Designing a minibinder for a HIT family protein

How does a small protein grip a surface that mixes greasy side chains, charged groups and backbone in need of hydrogen bonds? This site on a HIT family protein from Burkholderiales poses that problem across a strand, a helix and nearby loops.

Target sequence: MGQLDTSRQASCELCVTEGGQPVVRTLKLRVIRVLDADHPGFYRVIWNDHAAEFTDLPTADRVHLMEVVAKVESLVREHLQPTKVNLASLGNVVPHLHWHVIARYADDKHFPQPIWGTAQRDGANPAQAVSDALPDLDRAIAEAVAHLRT

Starting 74-residue minibinder: QKFNGPPFYFVISSEEEFEELEEEIEKSLEKGRPVVLVLDRIPKSEPAYKKILEFAKESQKKYGKGSVSLYQNN

Here is the predicted structure of the unmutated complex.
Amino acid sequence: MGQLDTSRQASCELCVTEGGQPVVRTLKLRVIRVLDADHPGFYRVIWNDHAAEFTDLPTADRVHLMEVVAKVESLVREHLQPTKVNLASLGNVVPHLHWHVIARYADDKHFPQPIWGTAQRDGANPAQAVSDALPDLDRAIAEAVAHLRT
Amino acid sequence: QKFNGPPFYFVISSEEEFEELEEEIEKSLEKGRPVVLVLDRIPKSEPAYKKILEFAKESQKKYGKGSVSLYQNN
Repeated sequence: MGQLDTSRQASCELCVTEGGQPVVRTLKLRVIRVLDADHPGFYRVIWNDHAAEFTDLPTADRVHLMEVVAKVESLVREHLQPTKVNLASLGNVVPHLHWHVIARYADDKHFPQPIWGTAQRDGANPAQAVSDALPDLDRAIAEAVAHLRT
Repeated sequence: QKFNGPPFYFVISSEEEFEELEEEIEKSLEKGRPVVLVLDRIPKSEPAYKKILEFAKESQKKYGKGSVSLYQNN
């Protein structure tokens, strides 16, 4: 077992920036919303310290991280009623542990492709009702995360 | 006073957590973003509560009324 790399690294964008529009921060992690006009219900759950891979975390931290991811998904479903939610932990561009939680709609710009894939249609605009729900959703996420114990 | 965007919530369960998060709280305030400090299981009798309350009062003097709000999560 190598050393768990939980330190902050000055060259890593997710160590030195928030990573999006901030929602909530705990000692261990934070939730931010990505400002993407094509995909308005797009969140990241970001581990605060630099960890390259999910299994670099101790088991209790893995459980906590996934409890937060699951809560964000549940609230996204409740508030935005998407066709699907995408969950992904990639990290090829920024090798710092983070999970995407993305509301997807059958008519969104990329469906059924990942949001990083080929656009499937032009000019699709997300429903205004989705954008209107985001302030309440952000607050609900912040409040729910505050009740999740480490 | 006008703030830059919606509030950023910080969850604090101990004095140690506050001390670790203080720099990030200050960064948010310096950017003009208001903060909500959620005090999770920190009773008013604890020294940590007084320390965080004094931080909030000083921050409001520096960044404006409404820049920092406290919320006790019992």

All structures and outcomes here are a structural model's predictions, plausible but unverified by measurement. Each trial alters the working design, the best so far, and is compared with it.

What is the verdict on alanine in place of the binder's Glu20, with lysine in place of Pro43? Favorable: stronger binding is predicted. Glu20, in the first helix, rests against target Leu27, which alanine only grazes. Neither loop residue at 43 keeps a target contact, so the contacts leave the gain unexplained. Both substitutions are kept.

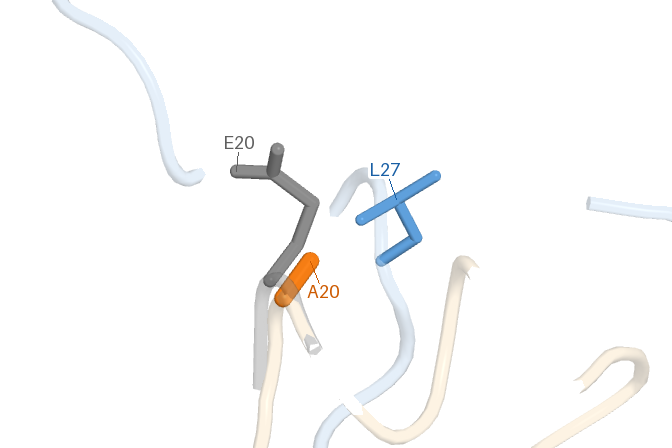
Alanine in place of Glu20 near target Leu27, with the old side chain gray, the new one orange and the target's residues blue. In every panel, a dashed line is a polar contact in that particular model; the description keeps to bonds found in a majority of the models.

How does isoleucine in place of Arg33 fare? It is predicted to fare better, and joins the working design. The loop arginine leans on target Pro22, whereas isoleucine hardly reaches it, and binder Val38 loses contact with target Ala146. These diminished contacts do not explain the improvement.

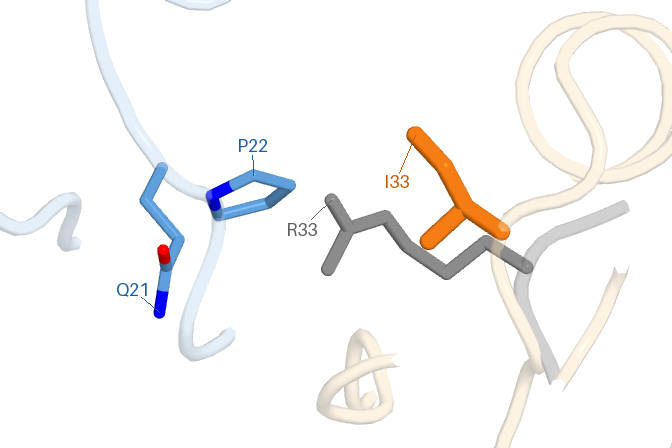
Isoleucine in place of Arg33, with target Gln21 and Pro22.

Does tyrosine in place of Glu17 compromise binding? Yes, the model says so, and glutamate stays. In the first helix, Glu17 lies against target Leu27. Tyrosine contacts both Thr26 and Leu27 and hydrogen-bonds to their backbone, but binder Leu21 loses touch with Thr26. New hydrogen bonds need not make a better design.

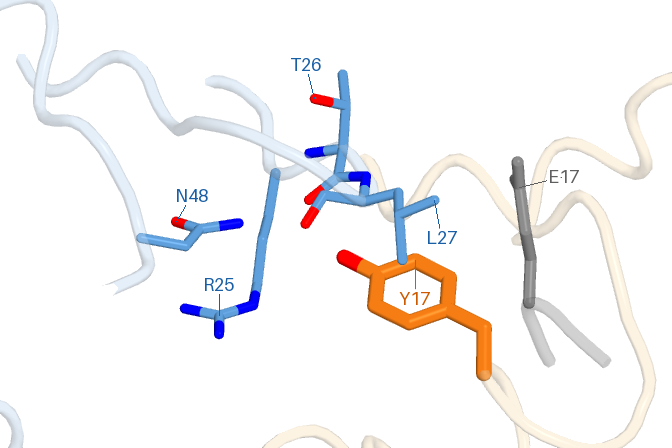
Tyrosine in place of Glu17, with target Arg25, Thr26, Leu27 and Asn48.

Suppose isoleucine stands in place of Arg41: is binding predicted to drop? Yes, so arginine remains. This loop residue nestles against target Arg149 despite their like charges. Isoleucine removes the repulsion but also most of the contact, which may matter more.

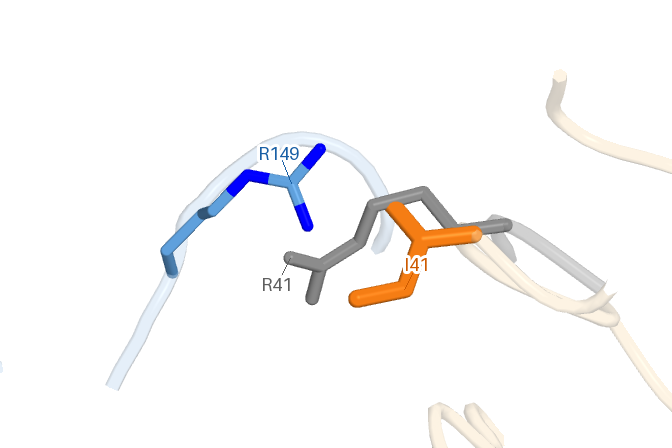
Isoleucine in place of Arg41, with target Arg149.

Would phenylalanine in place of Tyr9, with tyrosine in place of Val11, bind less well? Yes, far less well in the model, and the pair is dropped. Both positions lie in the binder's first strand, which pairs backbone to backbone with the target's strand. Phenylalanine keeps the hydrogen bonds to target Val23 and Arg25 but loses contact with Val24. Tyrosine at 11 gives up valine's backbone bond to Arg25 and contact with Thr26, lying along the target helix and bonding through its backbone to Arg149. Binder Arg41 also stops resting on Arg149. Disturbed strand pairing is a plausible cause.

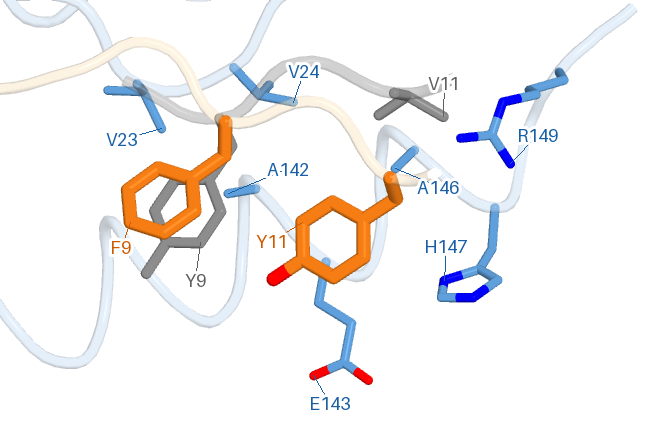
Phenylalanine in place of Tyr9 and tyrosine in place of Val11, with target residues including Val23, Val24, Ala142 and Ala146.

Is aspartate in place of Tyr9, with glutamine in place of Val11, beneficial, detrimental or neutral? It is predicted to be severely detrimental, and is discarded. The original side chains cover target Val24, Thr26, Ala142 and Ala146, while the variant cannot be placed reliably. Polar groups probably suit this largely nonpolar patch poorly, since burying them sacrifices their bonds to water.

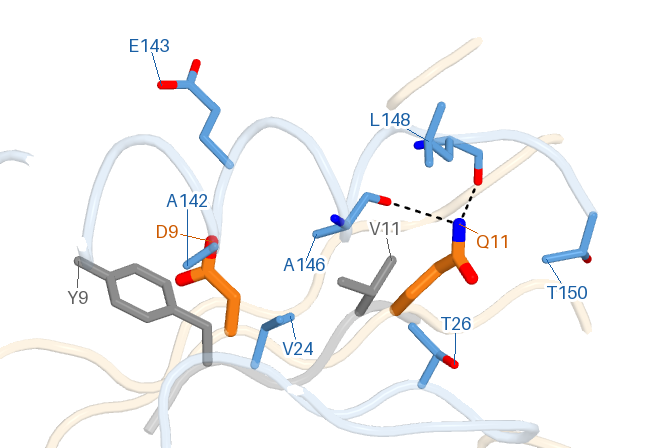
Aspartate in place of Tyr9 and glutamine in place of Val11, with target residues including Val24, Thr26, Ala142 and Ala146.

What is the verdict on valine in place of Asp40, with lysine in place of Tyr71? Favorable: predicted binding strengthens, and both are carried forward. In the second strand, valine trades a salt bridge with target Arg149 for a faint touch on Ala146. In the third, lysine forms a salt bridge with target Glu143, where tyrosine had no lasting contact. The new charge pair may drive the gain, though this trial cannot separate the substitutions.

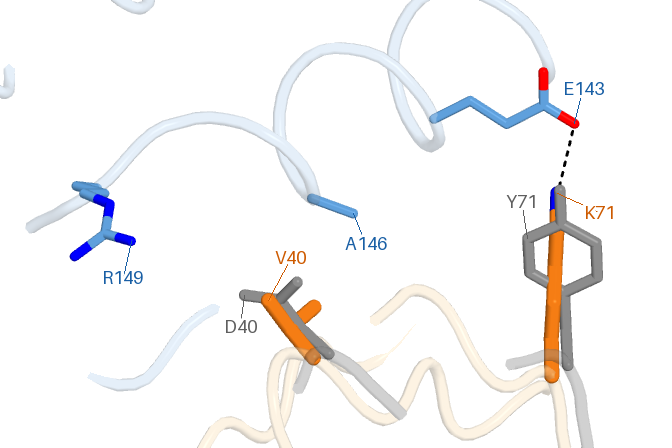
Valine in place of Asp40 and lysine in place of Tyr71, with target Glu143, Ala146 and Arg149.

How does leucine in place of Phe8 fare alongside valine in place of Glu24? Far worse, by prediction, and neither is kept. The first-strand phenylalanine spreads over target Glu18 and Pro22 through Arg25, while leucine loses Glu18 and Arg25. Valine in the first helix still touches Arg25 but cannot make glutamate's salt bridges to target Arg8 and Arg25. Either loss could matter.

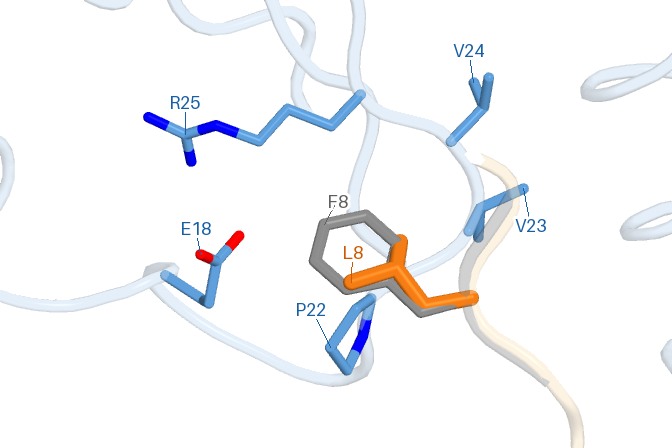
Leucine in place of Phe8, with target Glu18 and Pro22 through Arg25.

Does alanine in place of Ser67 compromise binding? No, it is predicted to roughly match the working design, which keeps its serine. Neither residue makes lasting contact with the target from this loop.

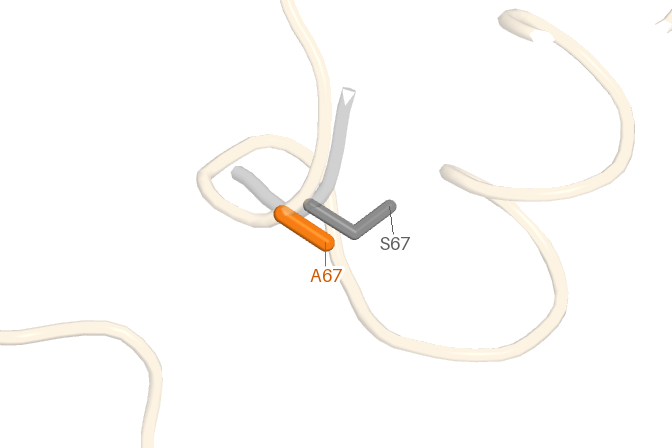
Alanine in place of Ser67, with no target residue near enough to draw.

With phenylalanine in place of Val11, is binding predicted to drop? Yes, steeply, so valine stays. Valine sits against target Thr26 and Ala146 while its backbone bonds to Arg25. With phenylalanine, the model finds no dependable bound arrangement. The ring may be too bulky to fit while the strands remain paired.

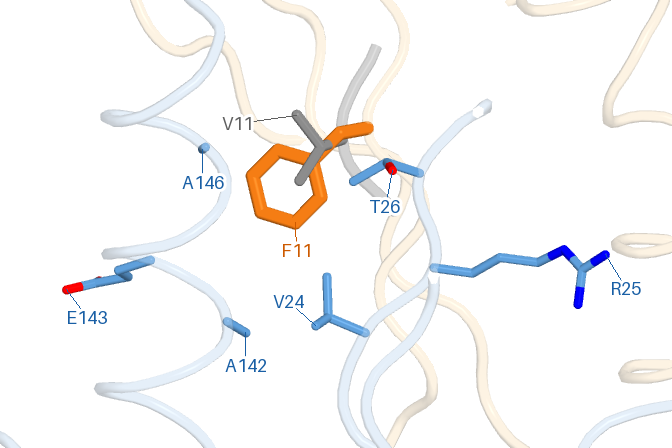
Phenylalanine in place of Val11, with target residues including Arg25, Thr26 and Ala146.

Would arginine in place of Phe8, with isoleucine in place of Glu17, bind less well? Yes, predicted binding is much weaker, and both are set aside. The original residues contact the target strand and Leu27, respectively. The variant's placement is too uncertain to reveal new contacts or apportion blame.

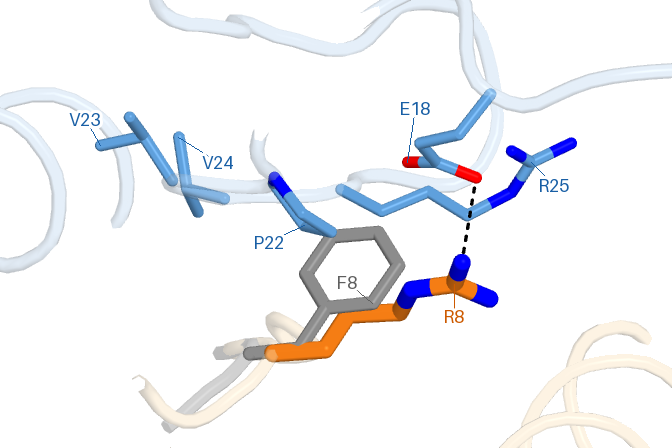
Arginine in place of Phe8, with target Glu18 and Pro22 through Arg25.

Is tyrosine in place of Pro6, with leucine in place of Val40, helpful, harmful or neutral? Very harmful, the model predicts, and the working design stands. The loop proline only brushes target Gln21, and valine only brushes Ala146. Tyrosine settles against target Pro135 and leucine against Arg149. These fuller contacts offer no clear reason for the loss.

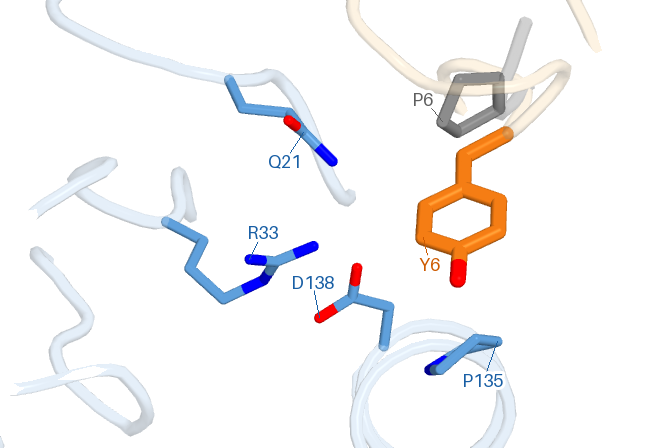
Tyrosine in place of Pro6, with target Gln21, Arg33, Pro135 and Asp138.

What is the verdict on methionine in place of Phe10, with alanine in place of Val11? Unfavorable: weaker binding is expected, so neither is adopted. In the first strand, methionine scarcely meets target Arg25, on which the ring had rested. Alanine retains valine's partners, though with less surface to offer. Binder Val40 gains contact with target His147, while binder Leu21 loses Thr26. Looser packing along the strand may be responsible.

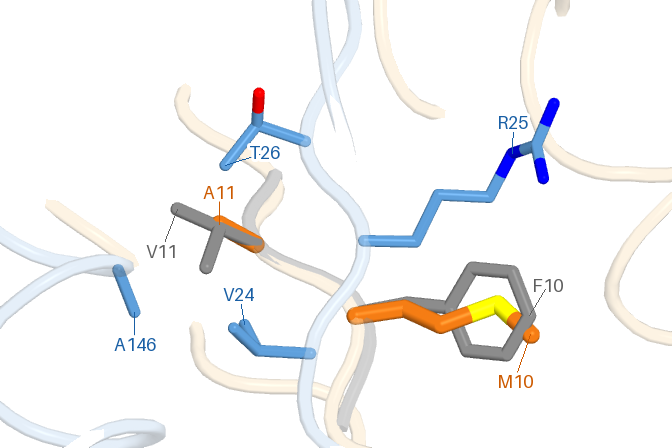
Methionine in place of Phe10 and alanine in place of Val11, with target Val24, Arg25, Thr26 and Ala146.

How does arginine in place of Glu24 fare with leucine in place of Val38? About equally in the model, and the pair is not carried forward. Glutamate forms salt bridges with target Arg8 and Arg25 but sits near the like-charged Glu18. Arginine pairs with Glu18 and hydrogen-bonds to the backbone of target Cys15, but sits near Arg25. In the second strand, leucine swaps valine's contact with Ala146 for glancing touches along the target helix. The gains and losses may cancel.

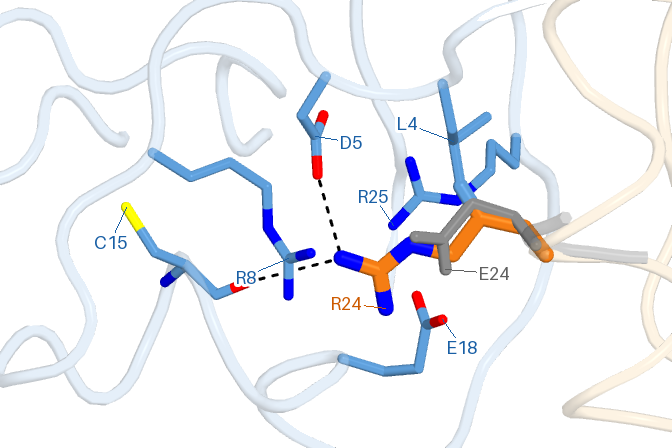
Arginine in place of Glu24, with target residues including Arg8, Cys15, Glu18 and Arg25.

Does leucine in place of Glu17 compromise binding? Yes, greatly, according to the prediction, and glutamate is retained. Leucine still meets target Leu27, but binder Leu21 comes away from Thr26 and binder Arg41 no longer rests on Arg149. Tyrosine here also cost Leu21 that contact, suggesting that position 17 influences how the helix sits.

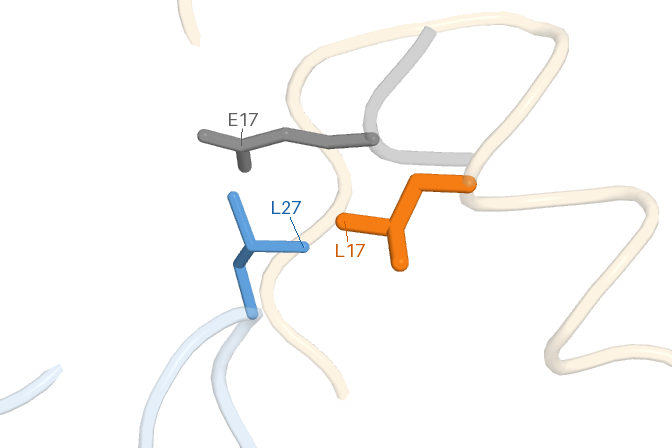
Leucine in place of Glu17, with target Leu27.

Given glutamine in place of Phe8 and isoleucine in place of Leu21, is binding predicted to drop? Yes, sharply, and both are left behind. Glutamine hydrogen-bonds to target Glu18 and touches Pro22, but abandons Val23 through Arg25. Isoleucine in the first helix keeps Leu27 while losing Arg25 and Thr26. The new bond seems poor compensation for so much lost packing.

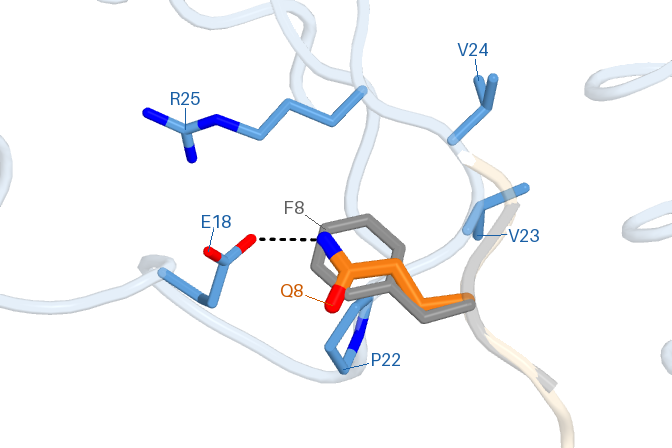
Glutamine in place of Phe8, with target Glu18 and Pro22 through Arg25.

Would aspartate in place of Phe8, with phenylalanine in place of Val11, bind less well? Yes, far less well by prediction, so the pair is rejected. The original contacts along the target strand give way to an uncertain placement. Phenylalanine at 11 does this even alone, so aspartate's share is unknown.

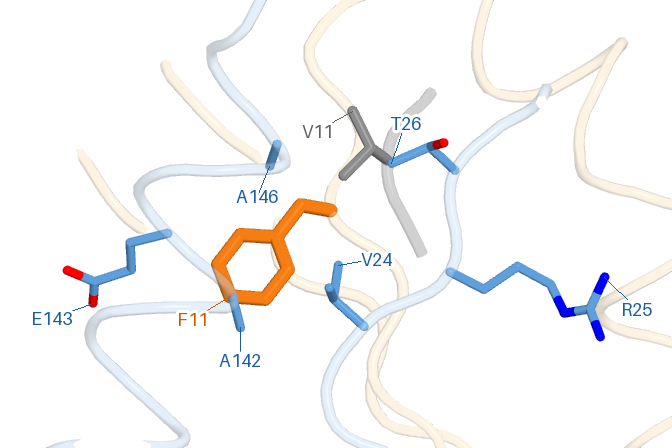
Phenylalanine in place of Val11, with target residues including Val24, Thr26, Ala142 and Ala146.

Is isoleucine in place of Pro7, with tyrosine in place of Lys71, beneficial, detrimental or neutral? Strongly detrimental in the model, and neither is kept. In the loop, isoleucine skims target Pro22 and Val23 much as proline does. Tyrosine forfeits the salt bridge to Glu143, while binder Pro6 gains contact with Gln21 and Pro22, and binder Ile33 with Pro22. This again suggests that the lysine matters, although it is never changed alone.

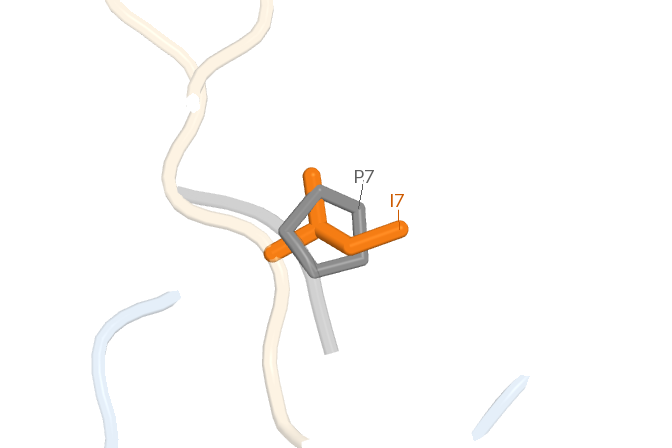
Isoleucine in place of Pro7, with no target residue near enough to draw.

The best design overall carries Ala20, Ile33, Val40, Lys43 and Lys71. It is predicted to bind far better than the starting design, and its interface is modelled with confidence.

Final sequence: QKFNGPPFYFVISSEEEFEALEEEIEKSLEKGIPVVLVLVRIKKSEPAYKKILEFAKESQKKYGKGSVSLKQNN

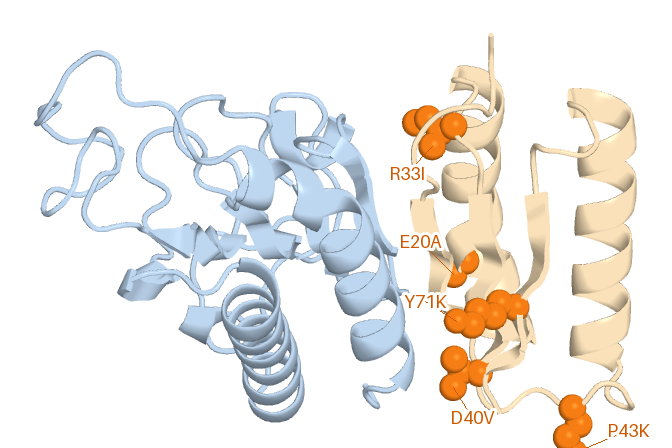
The final complex, with the target pale blue, the binder pale orange and side chains that differ from the start as orange spheres.

The predictions favor a binder whose first strand pairs with the target's, through backbone bonds from Tyr9 and Val11 to target Val23 and Arg25. Position 11 appears to need a compact nonpolar side chain, with valine the best of those tried. Aromatic rings are favored at 8, 9 and 10, though that evidence comes from paired substitutions.

Around this strand, the predictions favor binder Glu17 against target Leu27, Leu21 across Arg25 to Leu27, Arg41 against Arg149, and a positive side chain at 71 facing Glu143. Binder Asn73 hydrogen-bonds to target His147 but is untested, and position 24 seems able to find a partner with either charge. The changes to avoid are bulky rings at 11, polar or charged replacements in the first strand, and hydrophobic replacements for Glu17 or Arg41.